How does a binder grip a surface made largely of loops, where glycines and cysteines offer exposed backbone but few large side chains to hold? That is the problem at this site on a 2Fe-2S ferredoxin-type domain-containing protein from a Planctomycetota bacterium, where such loops lie beside a short helix. Every structure and outcome here is a computed prediction, with no affinity measurement behind it.

The target sequence is: MSKITVISATETKVAEGNGSLLEVCYDHDLPIPFGCQSGKCGICTVKVVDGKLAETSRSEAAILEAFDCGEGVRLACQAHVAGDVVLEPING

The starting binder, a minibinder of 85 residues, is: SSLRERFRRYVDEIAEVFREYGVDADEDLDRFKEIDGDLLFEMARANAEYMRRLRREGSREARRLIRITIRNFLRMVRKQLRLHQ

Structure prediction before any mutation:
Amino acid sequence: MSKITVISATETKVAEGNGSLLEVCYDHDLPIPFGCQSGKCGICTVKVVDGKLAETSRSEAAILEAFDCGEGVRLACQAHVAGDVVLEPING
Amino acid sequence: SSLRERFRRYVDEIAEVFREYGVDADEDLDRFKEIDGDLLFEMARANAEYMRRLRREGSREARRLIRITIRNFLRMVRKQLRLHQ
Repeated sequence: MSKITVISATETKVAEGNGSLLEVCYDHDLPIPFGCQSGKCGICTVKVVDGKLAETSRSEAAILEAFDCGEGVRLACQAHVAGDVVLEPING
Repeated sequence: SSLRERFRRYVDEIAEVFREYGVDADEDLDRFKEIDGDLLFEMARANAEYMRRLRREGSREARRLIRITIRNFLRMVRKQLRLHQ
């Protein structure tokens, strides 16, 4: 289990979880917005403020590049937990 | 080809949403329709389908999500136009 901290525009919320970040967020009502959940709309983009998520897959990396996302940005709906992490949603 | 025609149709659907939301990007989207790429096709399809679902829902939250989707899609379009000049 890892400690996931989400700093949104309105609140900071903490949960413990592992595996799919999408599932952890839904299970714990973490304040990250989700849209298409296939990685292609960009609603779920987060900045990794501290710590790491699991290594970015080739498909996620291609989508992040297509969106011209900056360093330290991940698609939360495609990411997996790999330790304690602090995340900041870009879209809310 | 029919894939090319489908791509253009998805982009046209997205352009209609842009206009509905007051975002003037017709020139960029017209140029984007001429770029070829499997990922770009899938991104256009996914976003057109997602925006269609959100438009049908019509809630305040759906409209907020559409604006975010527009911003993200336009950023991607403009990058692709730069790369294909």

The binder's helices 3 and 4 form the interface. They meet the target's loop from Pro33 to Ile43, its helical stretch from Ala62 to Phe67, the adjoining Asp68, and Asn91 near its C-terminus. Each variant carries one substitution and is compared with the parent sequence, the best design up to that point.

What happens when the binder's Leu65, in helix 4, goes to Phe? The variant performs about like the parent sequence in silico. Leucine rests against the target's Ile43, and phenylalanine keeps that contact while reaching Pro33 as well. The extra hydrophobic surface brings no clear gain, so Leu65 stays.

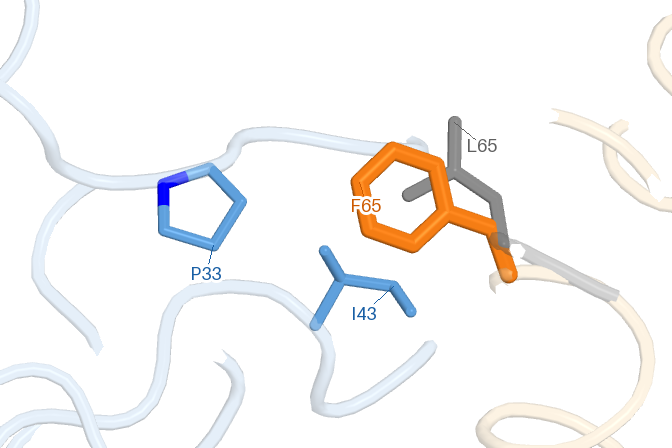
Leu65 to Phe beside the target's Pro33 and Ile43, with the old side chain in gray, the new one in orange and target residues in blue. The close-ups each come from a single predicted structure, whose polar contacts are dashed; a bond that most other predictions lack is treated as absent in the text.

What about Thr69 to Val, one turn along the same helix? This variant is a far better predicted binder. Threonine only grazes the target's Cys41 and Ile43, whereas valine packs against Ile43. The two side chains are nearly the same shape, with a methyl replacing a hydroxyl, so the likely gain is a nonpolar group facing a nonpolar partner. Although the binder's Met76 loses touch with the target's Phe67, Val69 enters the parent sequence.

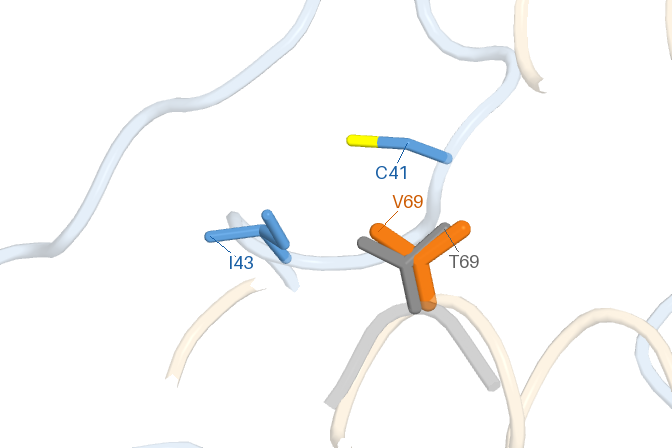
Thr69 to Val, with the target's Cys41 and Ile43.

How does the neighboring substitution, Ile68 to Ser, fare? It underperforms by a wide margin in silico. Isoleucine lies against the target's Ile43 and Asn91, but the small, polar serine reaches only Asn91. The binder's Asn72 also loses its hydrogen bond to the backbone of the target's Cys41, and a new salt bridge from binder Glu42 to target Lys40 does not compensate. Hydrophobic cover over Ile43 appears to matter, and Ile68 is retained.

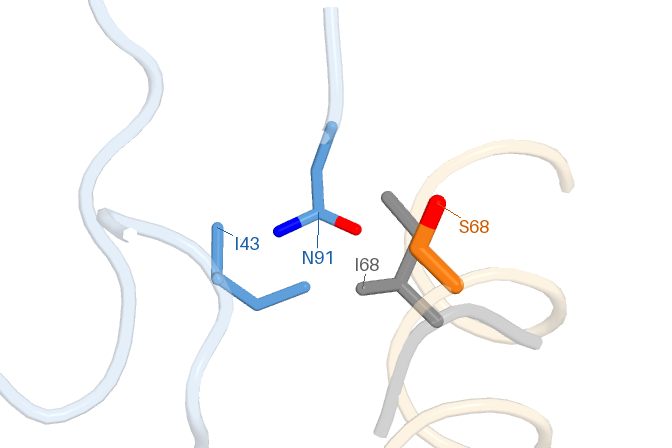
Ile68 to Ser, with the target's Ile43 and Asn91.

What does Met43 to Ile do in the binder's helix 3? The substitution is computed to be neutral. Isoleucine keeps methionine's contacts with the target's Ile63 and Phe67 and gives up the one with Lys40. Either hydrophobic side chain seems able to serve this face of the target's helix, and methionine remains.

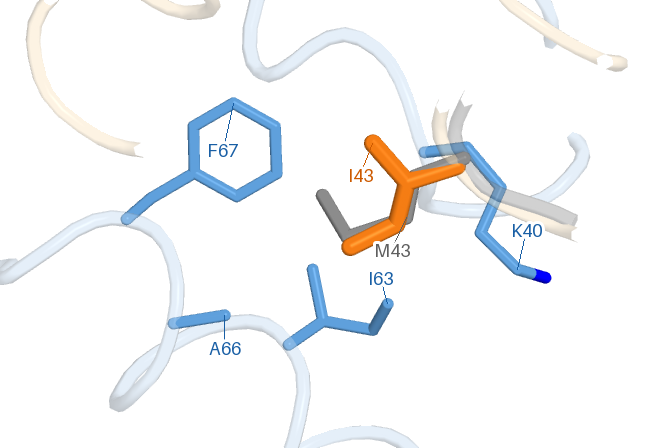
Met43 to Ile, with the target's Lys40, Ile63, Ala66 and Phe67.

And Asp36 to Glu, in a loop of the binder? Predicted binding is essentially unchanged. Neither side chain makes a steady contact with the target, so the same charge on a longer arm has little to act on. The parent sequence stands.

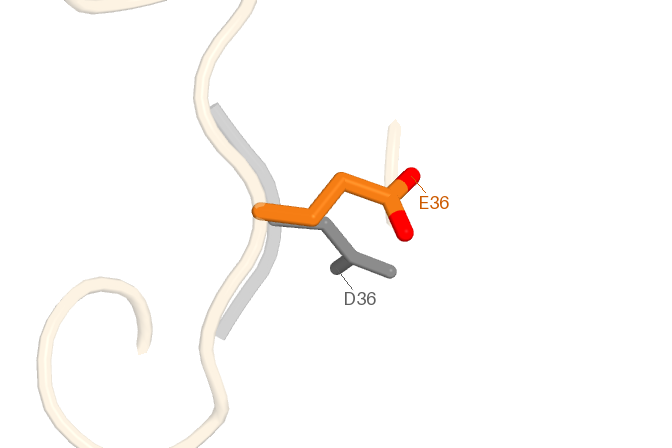
Asp36 to Glu, with no target residue near enough to be drawn.

What follows from Arg64 to Asn in helix 4? The variant is neither a better nor a poorer predicted binder. Arginine hydrogen-bonds to the backbone of the target's Asn91, while the shorter asparagine finds no lasting partner. A bond from a flexible side chain to a chain end may be worth little, since water can satisfy both groups. Arg64 stays.

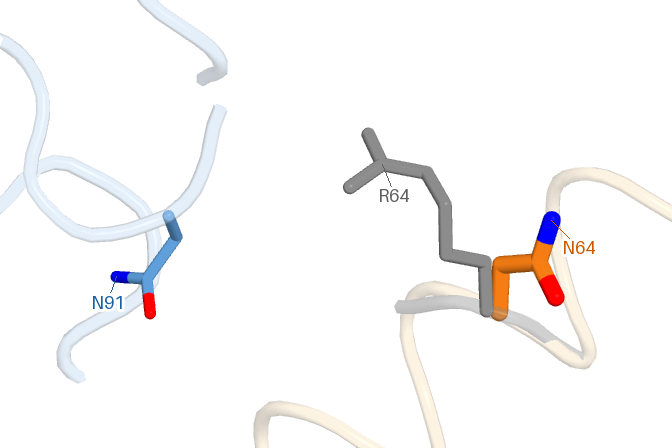
Arg64 to Asn, with the target's Asn91.

Does Ile35 to Val, in the binder's loop, make a difference? In silico, it makes almost none. Neither residue steadily touches the target, and removing one carbon here leaves the interface much as it was. The substitution is not kept.

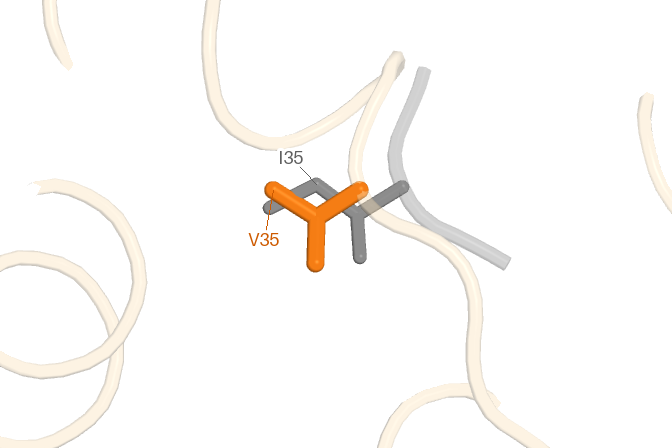
Ile35 to Val, with no target residue close enough to show.

What comes of Asn47 to Tyr in helix 3? It is computed to be strongly unfavorable. Asparagine hydrogen-bonds to the backbone of the target's Lys40 and sits against Cys41. Tyrosine gives up both, packing instead on Ile43 and hydrogen-bonding to Asn91, while the binder's Ile68 loses its hold on Ile43. The ring apparently trades a close fit to the loop for less useful contacts, so Asn47 remains.

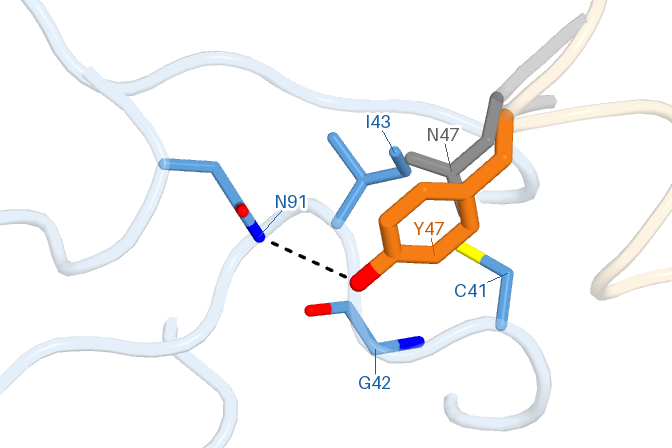
Asn47 to Tyr, with the old binder laid onto the new pose and the target's Cys41, Gly42, Ile43 and Asn91.

How about Asn47 to Ser instead? This variant is a much poorer predicted binder than the parent sequence. Serine merely brushes the target's Lys40 and Cys41, and the backbone hydrogen bond is gone. Being small and polar is therefore not enough. Asparagine, which stays, probably has the length to place its amide against the loop.

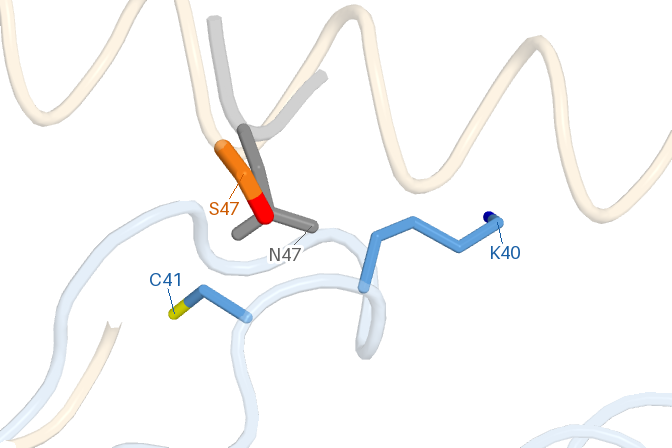
Asn47 to Ser, with the target's Lys40 and Cys41.

What is the effect of Ala46 to Leu, next door? The variant underperforms heavily in silico. Alanine and leucine both pack against the target's Lys40, so the contacts alone do not explain the drop. One possibility is that helix 3 approaches the loop too closely here to admit much more than a methyl group. Ala46 is retained.

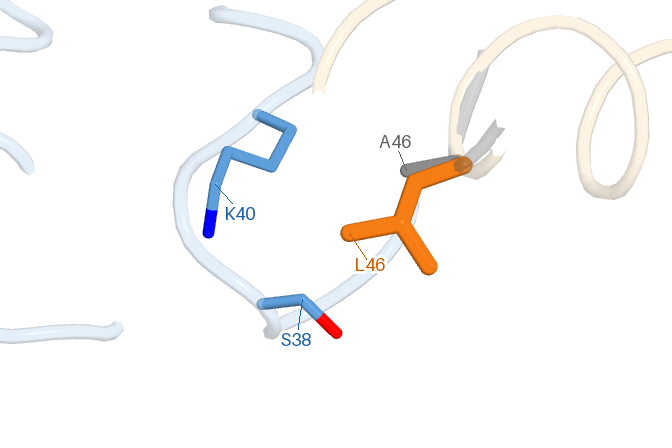
Ala46 to Leu, with the target's Ser38 and Lys40.

And what of Asn47 to Trp? It is a poorer predicted binder, though by less than the tyrosine and serine variants. The pose shifts, and tryptophan hydrogen-bonds to the backbone of the target's Cys41 while packing on Cys41, Ile43 and Asn91. That new bond may soften the loss. Still, every replacement at this position forfeits the bond to the Lys40 backbone and does worse, so asparagine keeps its place.

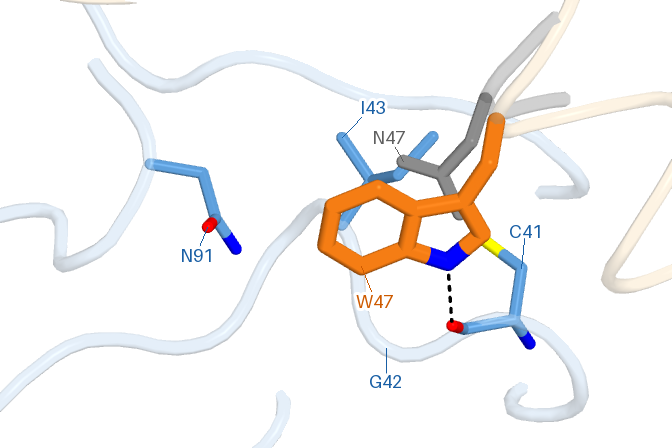
Asn47 to Trp, with the old binder laid onto the new pose and the target's Cys41, Gly42, Ile43 and Asn91.

What happens with Tyr50 to Leu, further along helix 3? The variant greatly outperforms the parent sequence in silico. Tyrosine lies on the target's Gly35, Cys36 and Ile43, whereas leucine keeps Gly35 and Cys36 and exchanges Ile43 for Cys41. Elsewhere, binder Arg53 gains a hydrogen bond to the Gly35 backbone, and binder Arg75 a salt bridge to target Asp68. A compact, branched side chain plausibly nestles into the cysteine loop better than a long ring. Leu50 joins Val69 in the parent sequence.

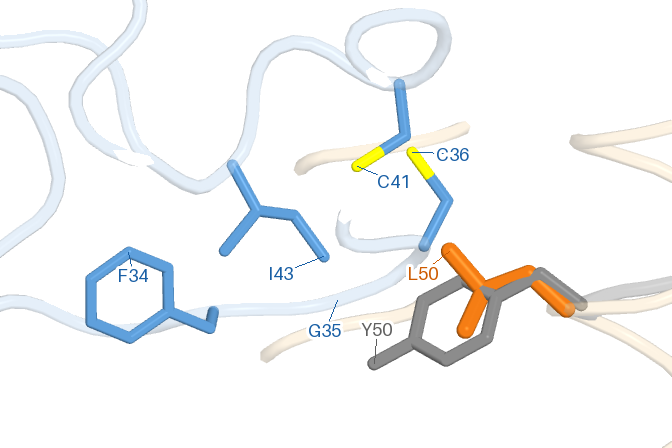
Tyr50 to Leu, with the target's Phe34, Gly35, Cys36, Cys41 and Ile43.

How does Met76 to Phe turn out in helix 4? Its computed effect is negligible. Methionine touches the target's Ala66 and Phe67, and phenylalanine only Ala66. The binder's Arg75 picks up contact with Phe67, while Asn72 and Arg75 lose hydrogen bonds to the backbone of the target's Gly42 and Asp68, respectively. The changes seem to balance, and Met76 stays.

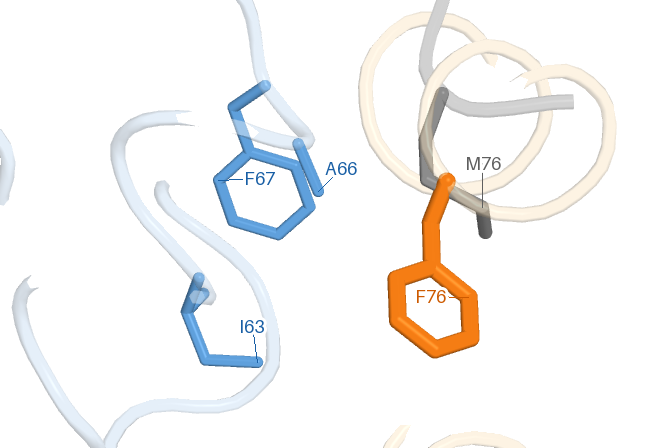
Met76 to Phe, with the target's Ile63, Ala66 and Phe67.

What does Leu50 to Met bring? The result is a far poorer predicted binder. Methionine keeps leucine's contacts with the target's Gly35, Cys36 and Cys41 and adds Ile43, while binder Arg53 loses its bond to Gly35. Touching more residues need not mean fitting better. Methionine and tyrosine both extend to Ile43 and both trail leucine, which suggests that this spot suits a shorter, branched shape. Leu50 remains.

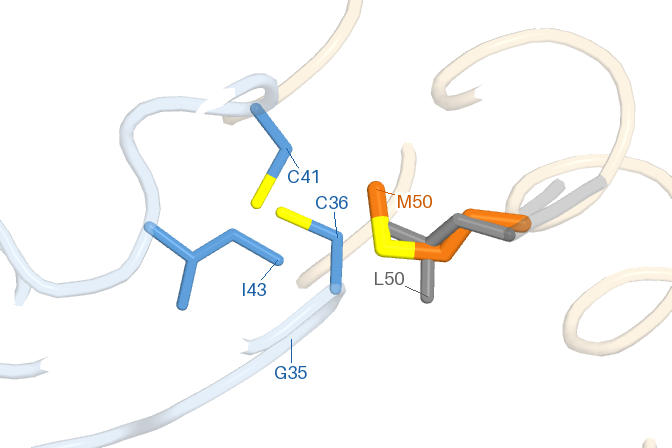
Leu50 to Met, with the target's Gly35, Cys36, Cys41 and Ile43.

What about Arg71 to Tyr in helix 4? In silico, the variant is level with the parent sequence. Arginine hydrogen-bonds to the target's Asn91, and tyrosine makes no steady contact at all. That bond appears dispensable, but the ring offers nothing in return and is not adopted.

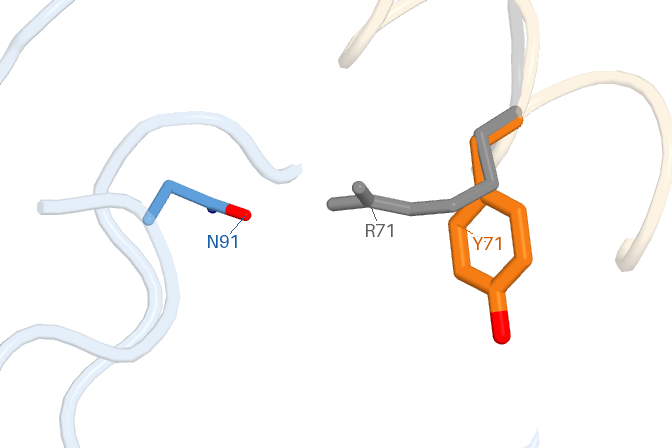
Arg71 to Tyr, with the target's Asn91.

And Arg71 to Gln? This too is computed to be neutral. Glutamine has no lasting contact with the target, so the bond to Asn91 again disappears, this time along with the salt bridge from binder Arg75 to target Asp68. Neither exposed interaction seems to carry much weight, and Arg71 stays.

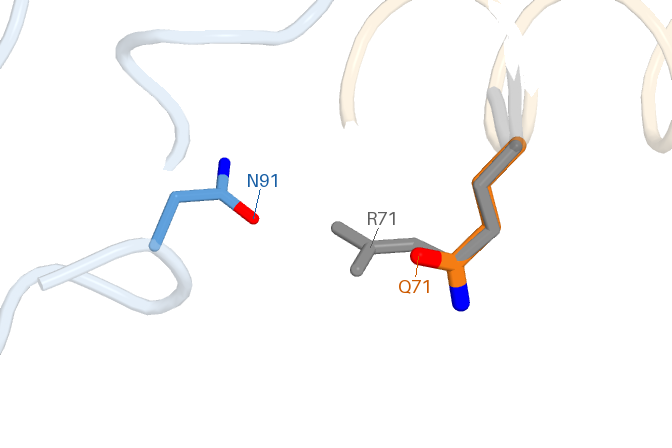
Arg71 to Gln, with the target's Asn91.

What does Arg53 to Leu do in helix 3? The variant is about as good a predicted binder as the parent sequence. Leucine cannot replace arginine's hydrogen bond to the backbone of the target's Gly35, and it makes no other steady contact. That bond is thus unlikely to explain the advantage of Leu50, which points back to leucine's own fit. Arg53 is retained.

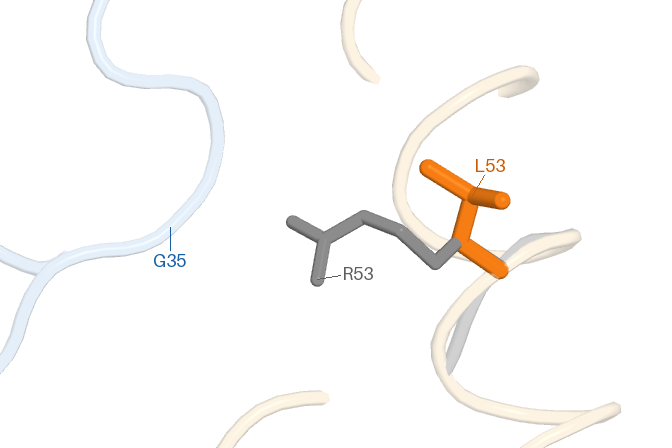
Arg53 to Leu, with the target's Gly35.

How does Leu39 to Met fare in the same helix? It makes no appreciable difference in silico. Both side chains pack against the target's Ala62 and Ile63, a patch that apparently accepts either hydrophobic shape. Leu39 stays.

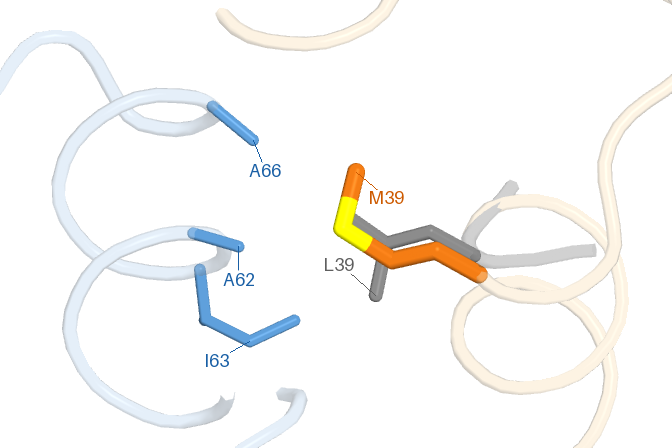
Leu39 to Met, with the target's Ala62, Ile63 and Ala66.

The best design overall carries Thr69 to Val and Tyr50 to Leu. It is a far better predicted binder than the starting design, and its interface is modelled with confidence.

Its sequence is: SSLRERFRRYVDEIAEVFREYGVDADEDLDRFKEIDGDLLFEMARANAELMRRLRREGSREARRLIRIVIRNFLRMVRKQLRLHQ

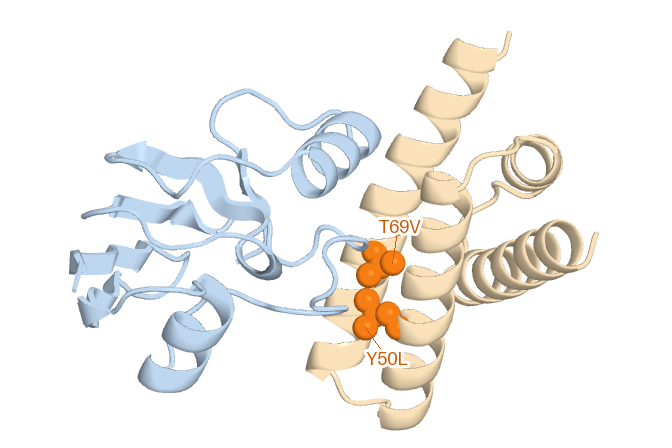
The whole final complex, with the target in pale blue, the binder in pale orange and the side chains that differ from the start as orange spheres.

So what does this target want from a binder? The predictions favor a close fit to its cysteine loop: a small Ala46 against Lys40, the amide of Asn47 bonded to the Lys40 backbone, and a compact Leu50 over Gly35, Cys36 and Cys41. They also favor branched, nonpolar side chains at binder positions 68 and 69 to cover the target's Ile43.

Hydrophobic residues at binder positions 39, 43 and 76 meet the target's helix and, like position 65, tolerate the nonpolar alternatives tried. The binder's Arg53, Arg64 and Arg71 can each be replaced at little predicted cost. Its Asn72 bonds to the loop backbone, and its Arg75 and Lys79 pair with the target's acidic residues, but these three go untested. The choices computed to be unfavorable are leucine's bulk at 46, an aromatic ring or serine at 47, the longer tyrosine or methionine at 50, and a hydroxyl side chain at 68 or 69.